User: The target is a MOSC domain-containing protein from Arsenicicoccus: MATSVAPAWTLTGINVYPVKGEPGRSLRQAVLTDSGLVGDRAKKRPLLVATSRQADGDLRANLVVDMTDEELDGLQGQELRIGDVVVRLGARPSACDGLYAETVQGGDVLVGDRARVVRCCASF

The starting design is an antibody Fv, numbered sequentially along each chain: VH: QVQLVQSGAEVKKPGASVKVSCKASGYTFTSYSINWMRQAPGQGLEWMGWIIIEFRYPKYADKFQGRVTFTLDTSISTAYMELSRLRSDDTAVYYCARGKGASILIPAYWGQGTLVTVSS VL: DVVMTQSPLSLPVTLGQPASISCRSSQSLDYYYGDISLHWYLQKPGQSPQLLIYKVSNRASGVPDRFSGSGSGTDFTLKISRVEAEDVGVYYCMQGTNLRATFGQGTKLEIK

Backbone model:
Amino acid sequence: MATSVAPAWTLTGINVYPVKGEPGRSLRQAVLTDSGLVGDRAKKRPLLVATSRQADGDLRANLVVDMTDEELDGLQGQELRIGDVVVRLGARPSACDGLYAETVQGGDVLVGDRARVVRCCASF
Amino acid sequence: QVQLVQSGAEVKKPGASVKVSCKASGYTFTSYSINWMRQAPGQGLEWMGWIIIEFRYPKYADKFQGRVTFTLDTSISTAYMELSRLRSDDTAVYYCARGKGASILIPAYWGQGTLVTVSS
Amino acid sequence: DVVMTQSPLSLPVTLGQPASISCRSSQSLDYYYGDISLHWYLQKPGQSPQLLIYKVSNRASGVPDRFSGSGSGTDFTLKISRVEAEDVGVYYCMQGTNLRATFGQGTKLEIK
Repeated sequence: MATSVAPAWTLTGINVYPVKGEPGRSLRQAVLTDSGLVGDRAKKRPLLVATSRQADGDLRANLVVDMTDEELDGLQGQELRIGDVVVRLGARPSACDGLYAETVQGGDVLVGDRARVVRCCASF
Repeated sequence: QVQLVQSGAEVKKPGASVKVSCKASGYTFTSYSINWMRQAPGQGLEWMGWIIIEFRYPKYADKFQGRVTFTLDTSISTAYMELSRLRSDDTAVYYCARGKGASILIPAYWGQGTLVTVSS
Repeated sequence: DVVMTQSPLSLPVTLGQPASISCRSSQSLDYYYGDISLHWYLQKPGQSPQLLIYKVSNRASGVPDRFSGSGSGTDFTLKISRVEAEDVGVYYCMQGTNLRATFGQGTKLEIK
């Protein structure tokens, strides 16, 4: 029986930080490129994904999703589709919450977009 | 009523540059993207790139990288496409188009086109 | 680059009969569960292109319901259930994935 419902989450926040050390800017929509969100400053790790709980603090997260912390941690190494984009979730930062991410497929993102785990056909 | 009005036809010699304007009206210019396309005589459509106006952030198709530049004058709601080092095979009608809603890559509202003829 | 290949390139149709235009991509456009960035345009003689169908199957505003789009993966189809004289022109498919766009070569629809 193959009746499990795939989890789906919502993108609840899009934030850019154009100037190091200054307050960020919340966006209702943005474009994600290989270099991170358009409007964000250049960074070595250009994209940080966080839960709503994690973003409640001082975390400078780019994409905020309505997952639990445990759900996000469990997706490390997985691909997440959000609206028209796909990101690969990677390492935790050494000094803060969230997961760094890489852009797999660039495109538009909007607050309210559905986020889903991408099912890879790598398993036989 | 979204409207894009382009500059008039141009005749250029090989090696020159051309700058096509695209004046927008009927919407908030800085809230949307502009795509640029061209169509050589008797040929199909070719995408040249887009610009996100709010952030002045362009993306160029690989074929045109290094020869094309997108610029803006937001005070008059106008986008520009400049193509340099023109060749005869750059003869085409050039189009600007605004995206459908928030989507950057669904060109939905097109200008009337600008014929650029490159001949020696 | 994703290459888009249309067939046929020339499509003579009798008024009132159905028409079907195929568009094939060099790689899959339905990467995962999201929307597919595959669109159809009509360029009538002497006019700018106009958006007809977006995201495979959604009709743009003002487009008659005799136009429909379908497909997935690498194979997409535009259908006209009953061709009318105003449908004459060149039809283009376009993909817009990963911040890049490519058009098919065009299909010229004519009334025979």

How does it sit on the target?

Advisor: The structures and binding outcomes here are all predictions from a modeled interface, not measurements. VH Ile52, Phe55 and Tyr57 in CDR-H2 gather around target Val38, while VH Glu54 forms a salt bridge with target Arg25. In CDR-H3, VH Ile104 makes a backbone hydrogen bond to target Asp108.

In CDR-L3, VL Leu99 lies against target Val31, Thr33, Gly106 and Gly107, and VL Asn98 hydrogen-bonds to the backbone of target Gly106. In CDR-L1, VL Tyr31 meets target Glu79 and Val86, and VL Tyr32 rests on target Val118.

User: What does VL Ser37→Lys do?

Advisor: It is predicted to boost binding. The serine has no stable contact, whereas the longer, positive lysine reaches target Asp84 and forms a salt bridge. That probably outweighs the loss of packing between VL Asn98 and target Gln105. This candidate becomes the incumbent, the design that the next swap builds on.

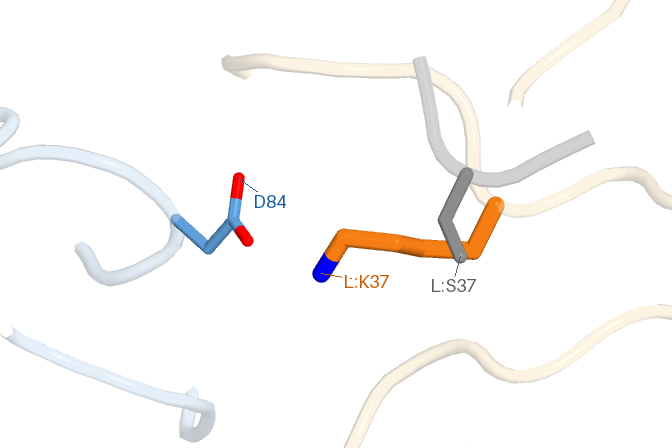
VL Ser37→Lys beside target Asp84, with the old side chain gray, the new one orange and target residues blue. Dashes in these pictures mark polar contacts in a single prediction; the text follows the consensus of the predictions, so the two can differ.

User: And VH Ala102→Gly?

Advisor: Predicted affinity is about the same. Alanine's packing against target Gln29 gives way to a backbone hydrogen bond with that residue, apparently an even trade. The incumbent stays.

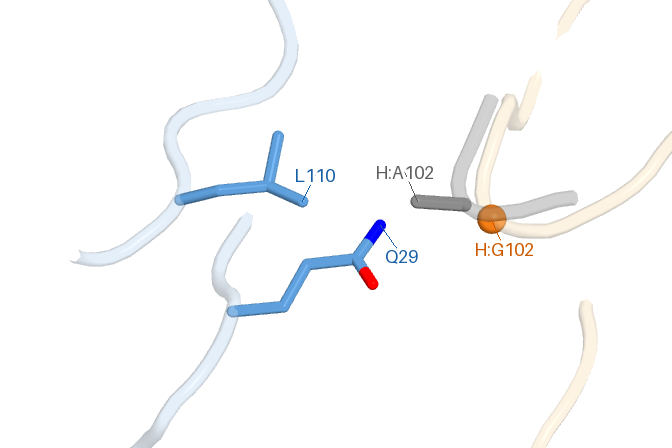
VH Ala102→Gly with target Gln29 and Leu110.

User: What about VH Gly99→Asn with VH Ile104→Val?

Advisor: The pair is expected to help, and both swaps join the incumbent. The contacts don't show why. VH position 99 has no steady partner either way, and valine, like isoleucine, rests on target Val31 and keeps the backbone bond to target Asp108.

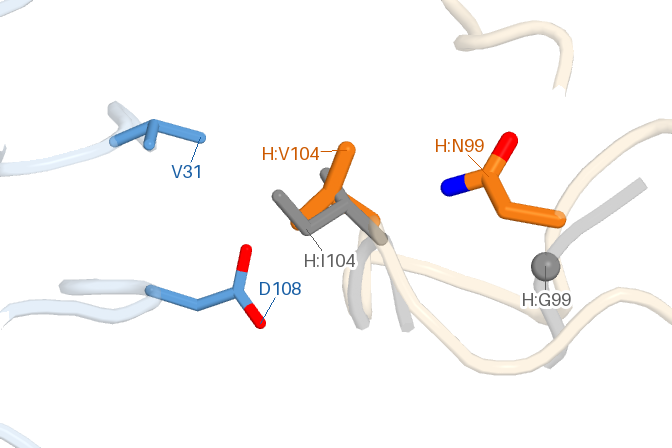
VH Ile104→Val and Gly99→Asn with target Val31 and Asp108.

User: How do VH Tyr57→Leu and VL Asp35→Lys fare together?

Advisor: Predicted affinity is far lower, so neither is kept. In the incumbent, the tyrosine covers target Thr33 and Val38, and the aspartate has a backbone hydrogen bond to target Asp84 despite their like charges. Lysine might relieve that repulsion, while leucine lacks the ring's broad face. The candidate has no reliable pose, however, so its contacts are unknown.

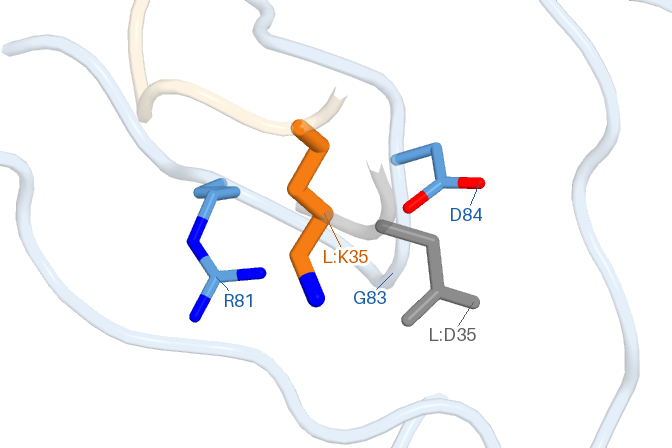
VL Asp35→Lys with target Arg81, Gly83 and Asp84.

User: What happens with VH Ile52→Trp plus VH Val104→Tyr?

Advisor: They are expected to hurt badly, and the incumbent stands. Both original residues press against target Val31, with the isoleucine also meeting target Val38. The candidate cannot be placed with confidence, perhaps because two large rings overcrowd this patch.

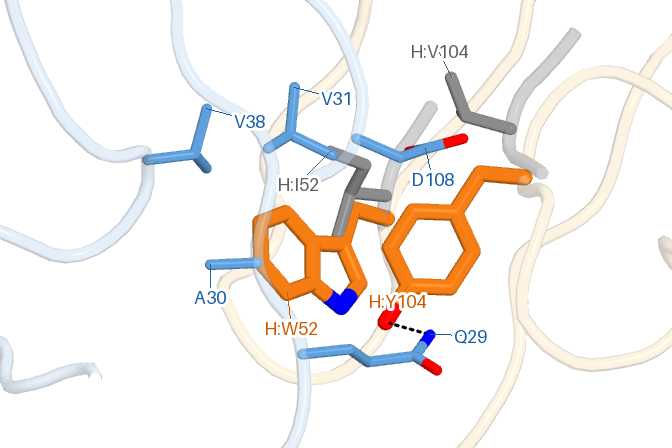
VH Val104→Tyr and Ile52→Trp with target Gln29, Val31, Val38 and Asp108.

User: And VH Ser31→Gly with VL Tyr32→Thr?

Advisor: This combination is predicted to diminish binding and is dropped. Glycine loses the serine's faint contact with target Gln29, and threonine grazes target Arg119 where tyrosine grazes target Gln105. VL Tyr31 gains packing on that glutamine, but VL Asp35 loses its backbone bond to target Asp84. No single change clearly explains the decline.

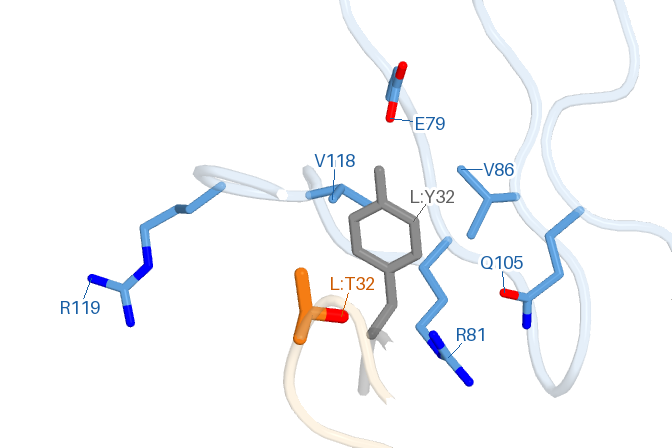
VL Tyr32→Thr with target Arg81, Gln105, Val118 and Arg119.

User: What about VH Tyr57→Gly alongside VL Tyr32→Val?

Advisor: Predicted affinity is much lower, with no dependable pose, so the incumbent remains. Glycine removes the ring covering target Thr33 and Val38 and may loosen the loop. That seems costlier than disturbing the VL tyrosine's light touch on target Gln105, though the effects aren't separated.

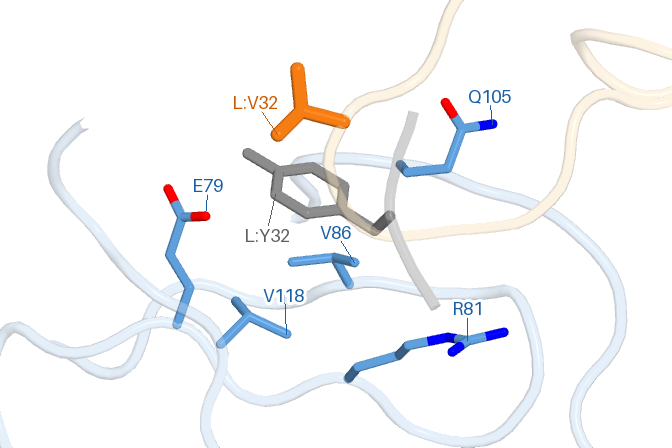
VL Tyr32→Val with target Arg81, Val86, Gln105 and Val118.

User: What does VH Ile52→Thr do alone?

Advisor: It is predicted to leave binding about unchanged and isn't adopted. The smaller threonine only brushes target Val31 and Val38, where isoleucine packs. VH Trp50 now settles against target Val31, which may compensate.

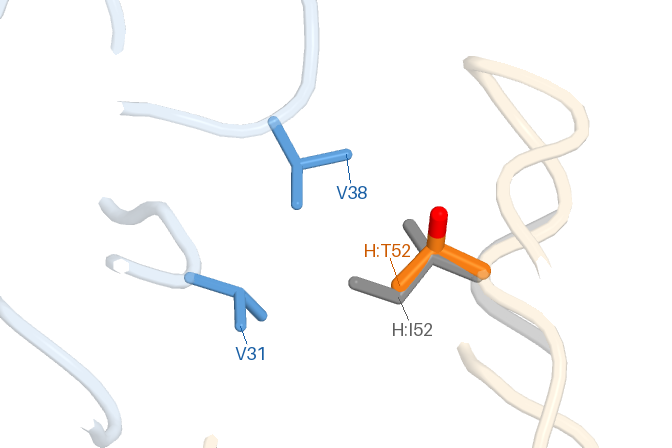
VH Ile52→Thr with target Val31 and Val38.

User: And VL Leu99→Gln?

Advisor: That is expected to hurt greatly, so leucine stays. Glutamine keeps the contact with target Thr33 and hydrogen-bonds to the backbone of target Leu32, but gives up packing on target Val31, Gly106 and Gly107. VH Phe55 also loses its packing against target Arg25. A polar amide seems a poor match for this largely nonpolar patch.

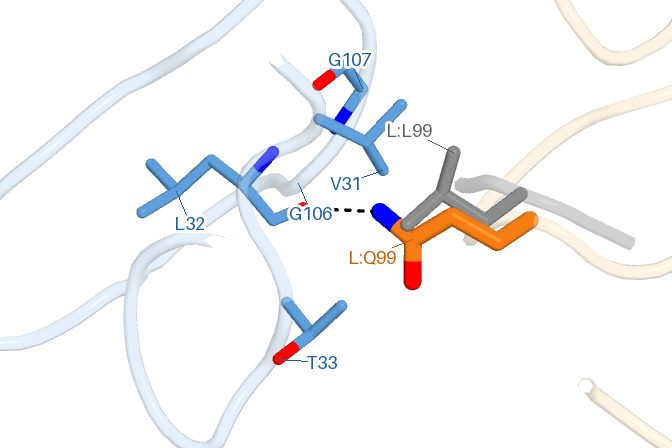
VL Leu99→Gln with target Val31, Leu32, Thr33, Gly106 and Gly107.

User: How about VL Leu99→Ser?

Advisor: It is predicted to diminish binding sharply and is set aside. No trustworthy pose emerges, but serine is probably too small and polar to replace leucine between target Val31 and Gly107.

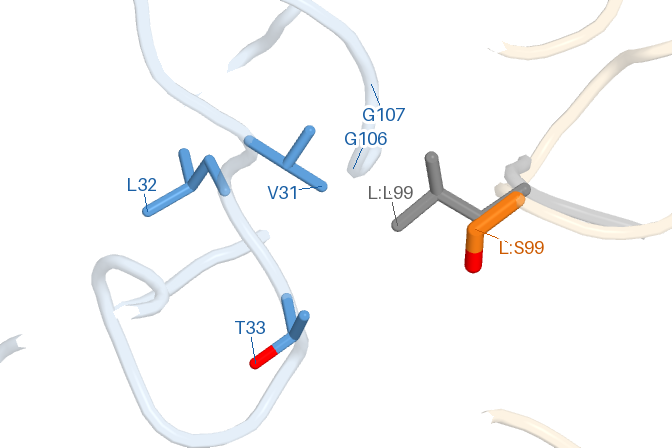
VL Leu99→Ser laid onto the earlier design's pose, with target Val31, Thr33, Gly106 and Gly107.

User: What comes of VL Asp35→Trp with VL Leu99→Val?

Advisor: Predicted affinity is lower, and the incumbent holds. Tryptophan lies against target Asp84, removing the charge repulsion but also the backbone hydrogen bond. Valine stays nonpolar, yet of leucine's partners it retains only target Gly107. Either swap could be responsible.

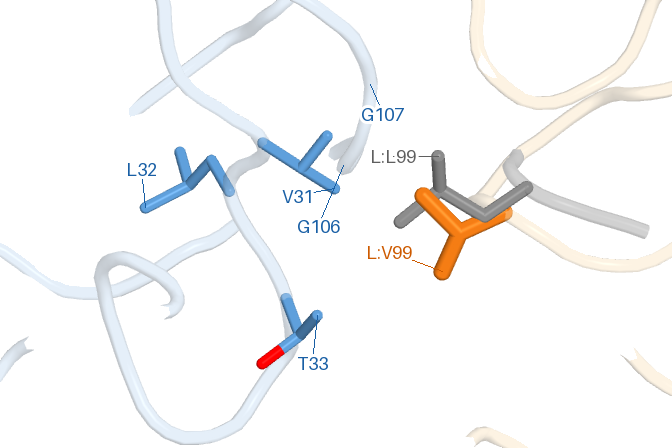
VL Leu99→Val with target Val31, Thr33, Gly106 and Gly107.

User: And VL Tyr31→Leu plus VL Tyr32→Asp?

Advisor: Together they are expected to hurt, so both tyrosines stay. In the incumbent, each only skims target Gln105. Leucine lightly touches target Arg81, Asp84 and Gln105, while aspartate forms a salt bridge with target Arg116. That gain apparently fails to offset losing the rings and the backbone bond from VL Asp35 to target Asp84.

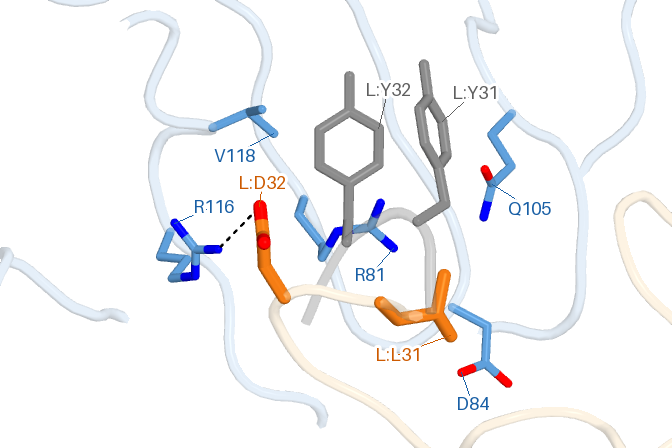
VL Tyr32→Asp and Tyr31→Leu, with the old binder laid onto the new pose beside target Arg81, Asp84, Gln105 and Arg116.

User: What about VH Phe55→Ile with VH Tyr57→Lys?

Advisor: Predicted affinity is far lower, and neither carries forward. The phenylalanine spans target Arg25, Leu27, Val38 and Gly39, and the tyrosine covers target Thr33 and Val38. The new pose is uncertain, but removing both rings and putting a charge near that valine plausibly spoils the packing.

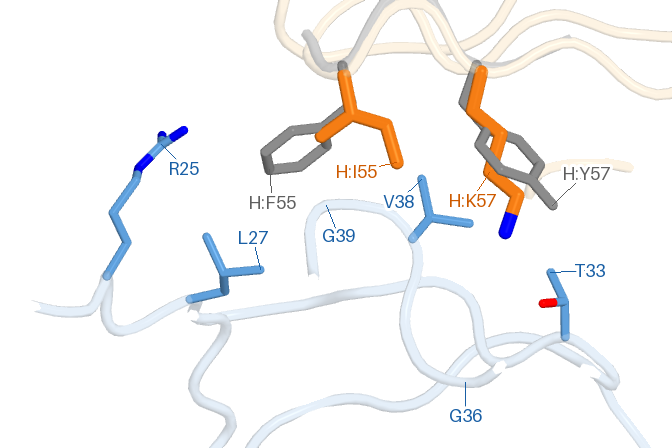
VH Phe55→Ile and Tyr57→Lys laid onto the earlier design's pose, with target Arg25, Leu27, Thr33 and Val38.

User: How do VH Ser103→His and VL Tyr32→Phe fare?

Advisor: They are predicted to diminish binding severely, leaving the incumbent in place. The serine only brushes target Asp108 and the tyrosine target Gln105, and the candidate has no convincing pose, so contacts explain little. Histidine may lack room, or the tyrosine's hydroxyl may matter.

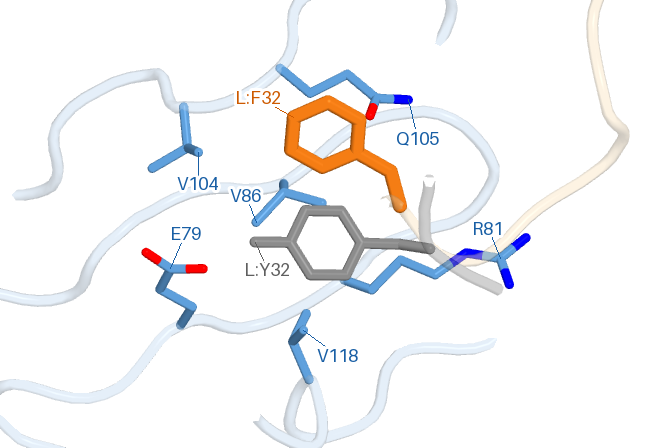
VL Tyr32→Phe with target Glu79, Arg81, Val86 and Gln105.

User: What if VH Ala102→Gly is combined with VL Leu99→Val?

Advisor: Predicted affinity is higher, and this candidate becomes the incumbent. Glycine trades alanine's packing on target Leu110 for light contact with target Gln29, Asp108 and Leu110. Valine again keeps only target Gly107. Elsewhere, VH Trp50 gains packing on target Val31, and VL Tyr32 gains a backbone hydrogen bond to target Arg81. VL Tyr33 loses its packing on that arginine, and VL Asp35 its bond to target Asp84.

The smaller side chains may let the interface resettle. Neither earns the credit alone, since the glycine is neutral in an earlier background and the valine also appears in a losing pair.

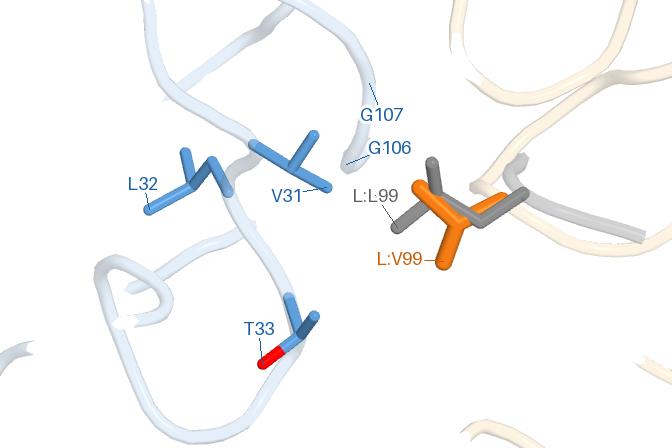
VL Leu99→Val with target Val31, Thr33, Gly106 and Gly107.

User: And VH Ser103→Met with VL Val99→Lys?

Advisor: These are expected to hurt substantially and aren't kept. The serine sits lightly against target Asp108 and the valine rests on target Gly107, but their replacements can't be placed reliably. A charged lysine may suit this spot as poorly as glutamine and serine do, and methionine may crowd CDR-H3.

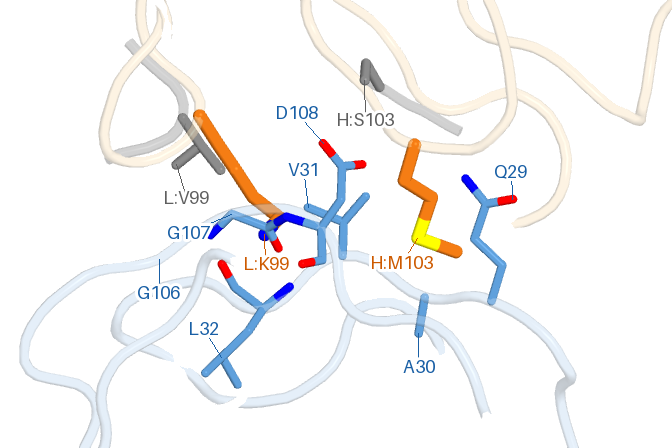
VL Val99→Lys and VH Ser103→Met laid onto the earlier design's pose, with target Val31, Gly107 and Asp108.

User: What about VH Gly102→Leu with VL Gly34→Asp?

Advisor: The pair is predicted to diminish binding, so the incumbent stays. Both glycines make only glancing contacts, whereas leucine packs against target Gln29 and aspartate forms salt bridges with target Arg81 and Arg116. However, VH Val104 loses its backbone bond to target Asp108. Replacing flexible glycines may distort the loops at a cost the new contacts don't repay.

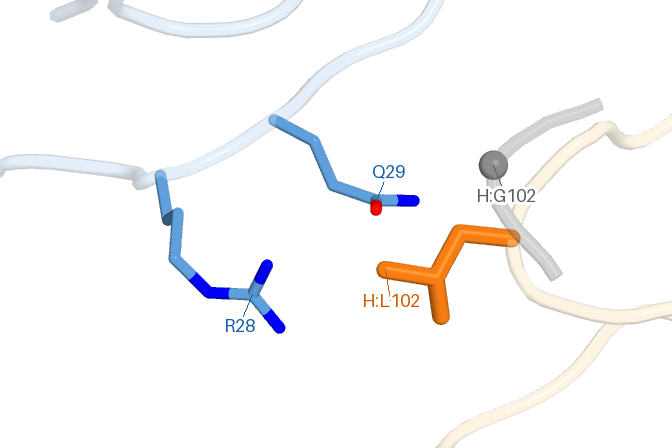
VH Gly102→Leu with target Arg28 and Gln29.

User: Which design comes out best overall?

Advisor: It carries VH Gly99→Asn, Ala102→Gly and Ile104→Val, with VL Ser37→Lys and Leu99→Val. Its predicted affinity is far higher than the starting design's, though confidence in the modeled interface is moderate.

Its sequences are: VH: QVQLVQSGAEVKKPGASVKVSCKASGYTFTSYSINWMRQAPGQGLEWMGWIIIEFRYPKYADKFQGRVTFTLDTSISTAYMELSRLRSDDTAVYYCARNKGGSVLIPAYWGQGTLVTVSS VL: DVVMTQSPLSLPVTLGQPASISCRSSQSLDYYYGDIKLHWYLQKPGQSPQLLIYKVSNRASGVPDRFSGSGSGTDFTLKISRVEAEDVGVYYCMQGTNVRATFGQGTKLEIK

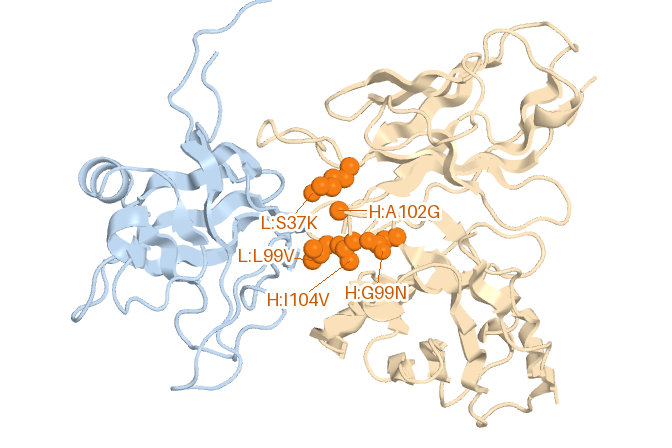
The whole final complex, with the target pale blue, the binder pale orange and side chains that differ from the start as orange spheres.

User: So what does this target want from a binder?

Advisor: The predictions favor nonpolar cover over target Val31 and Val38, supplied by VH Trp50, Ile52, Phe55, Tyr57 and Val104. VH position 52 tolerates threonine, but the rings at VH 55 and 57 look worth keeping, although that evidence comes from paired swaps. VL position 99, beside target Gly107, favors leucine or valine, and small residues appear to suit VH 102 and 103.

Around that core, the favored design pairs VH Glu54 with target Arg25 and sets a positive VL Lys37 against target Asp84, though its final model shows packing there without the salt bridge. Hydrogen bonds involving the backbone link VH Val104 to target Asp108, VL Asn98 to target Gly106, and VL Tyr32 to target Arg81. That tyrosine also lies against target Val86, Val104 and Val118.

The predictions argue against polar residues at VL 99 and, less directly, against added bulk at VH 102 to 104, replacing VL Tyr32, or gaining salt bridges at the expense of existing backbone hydrogen bonds.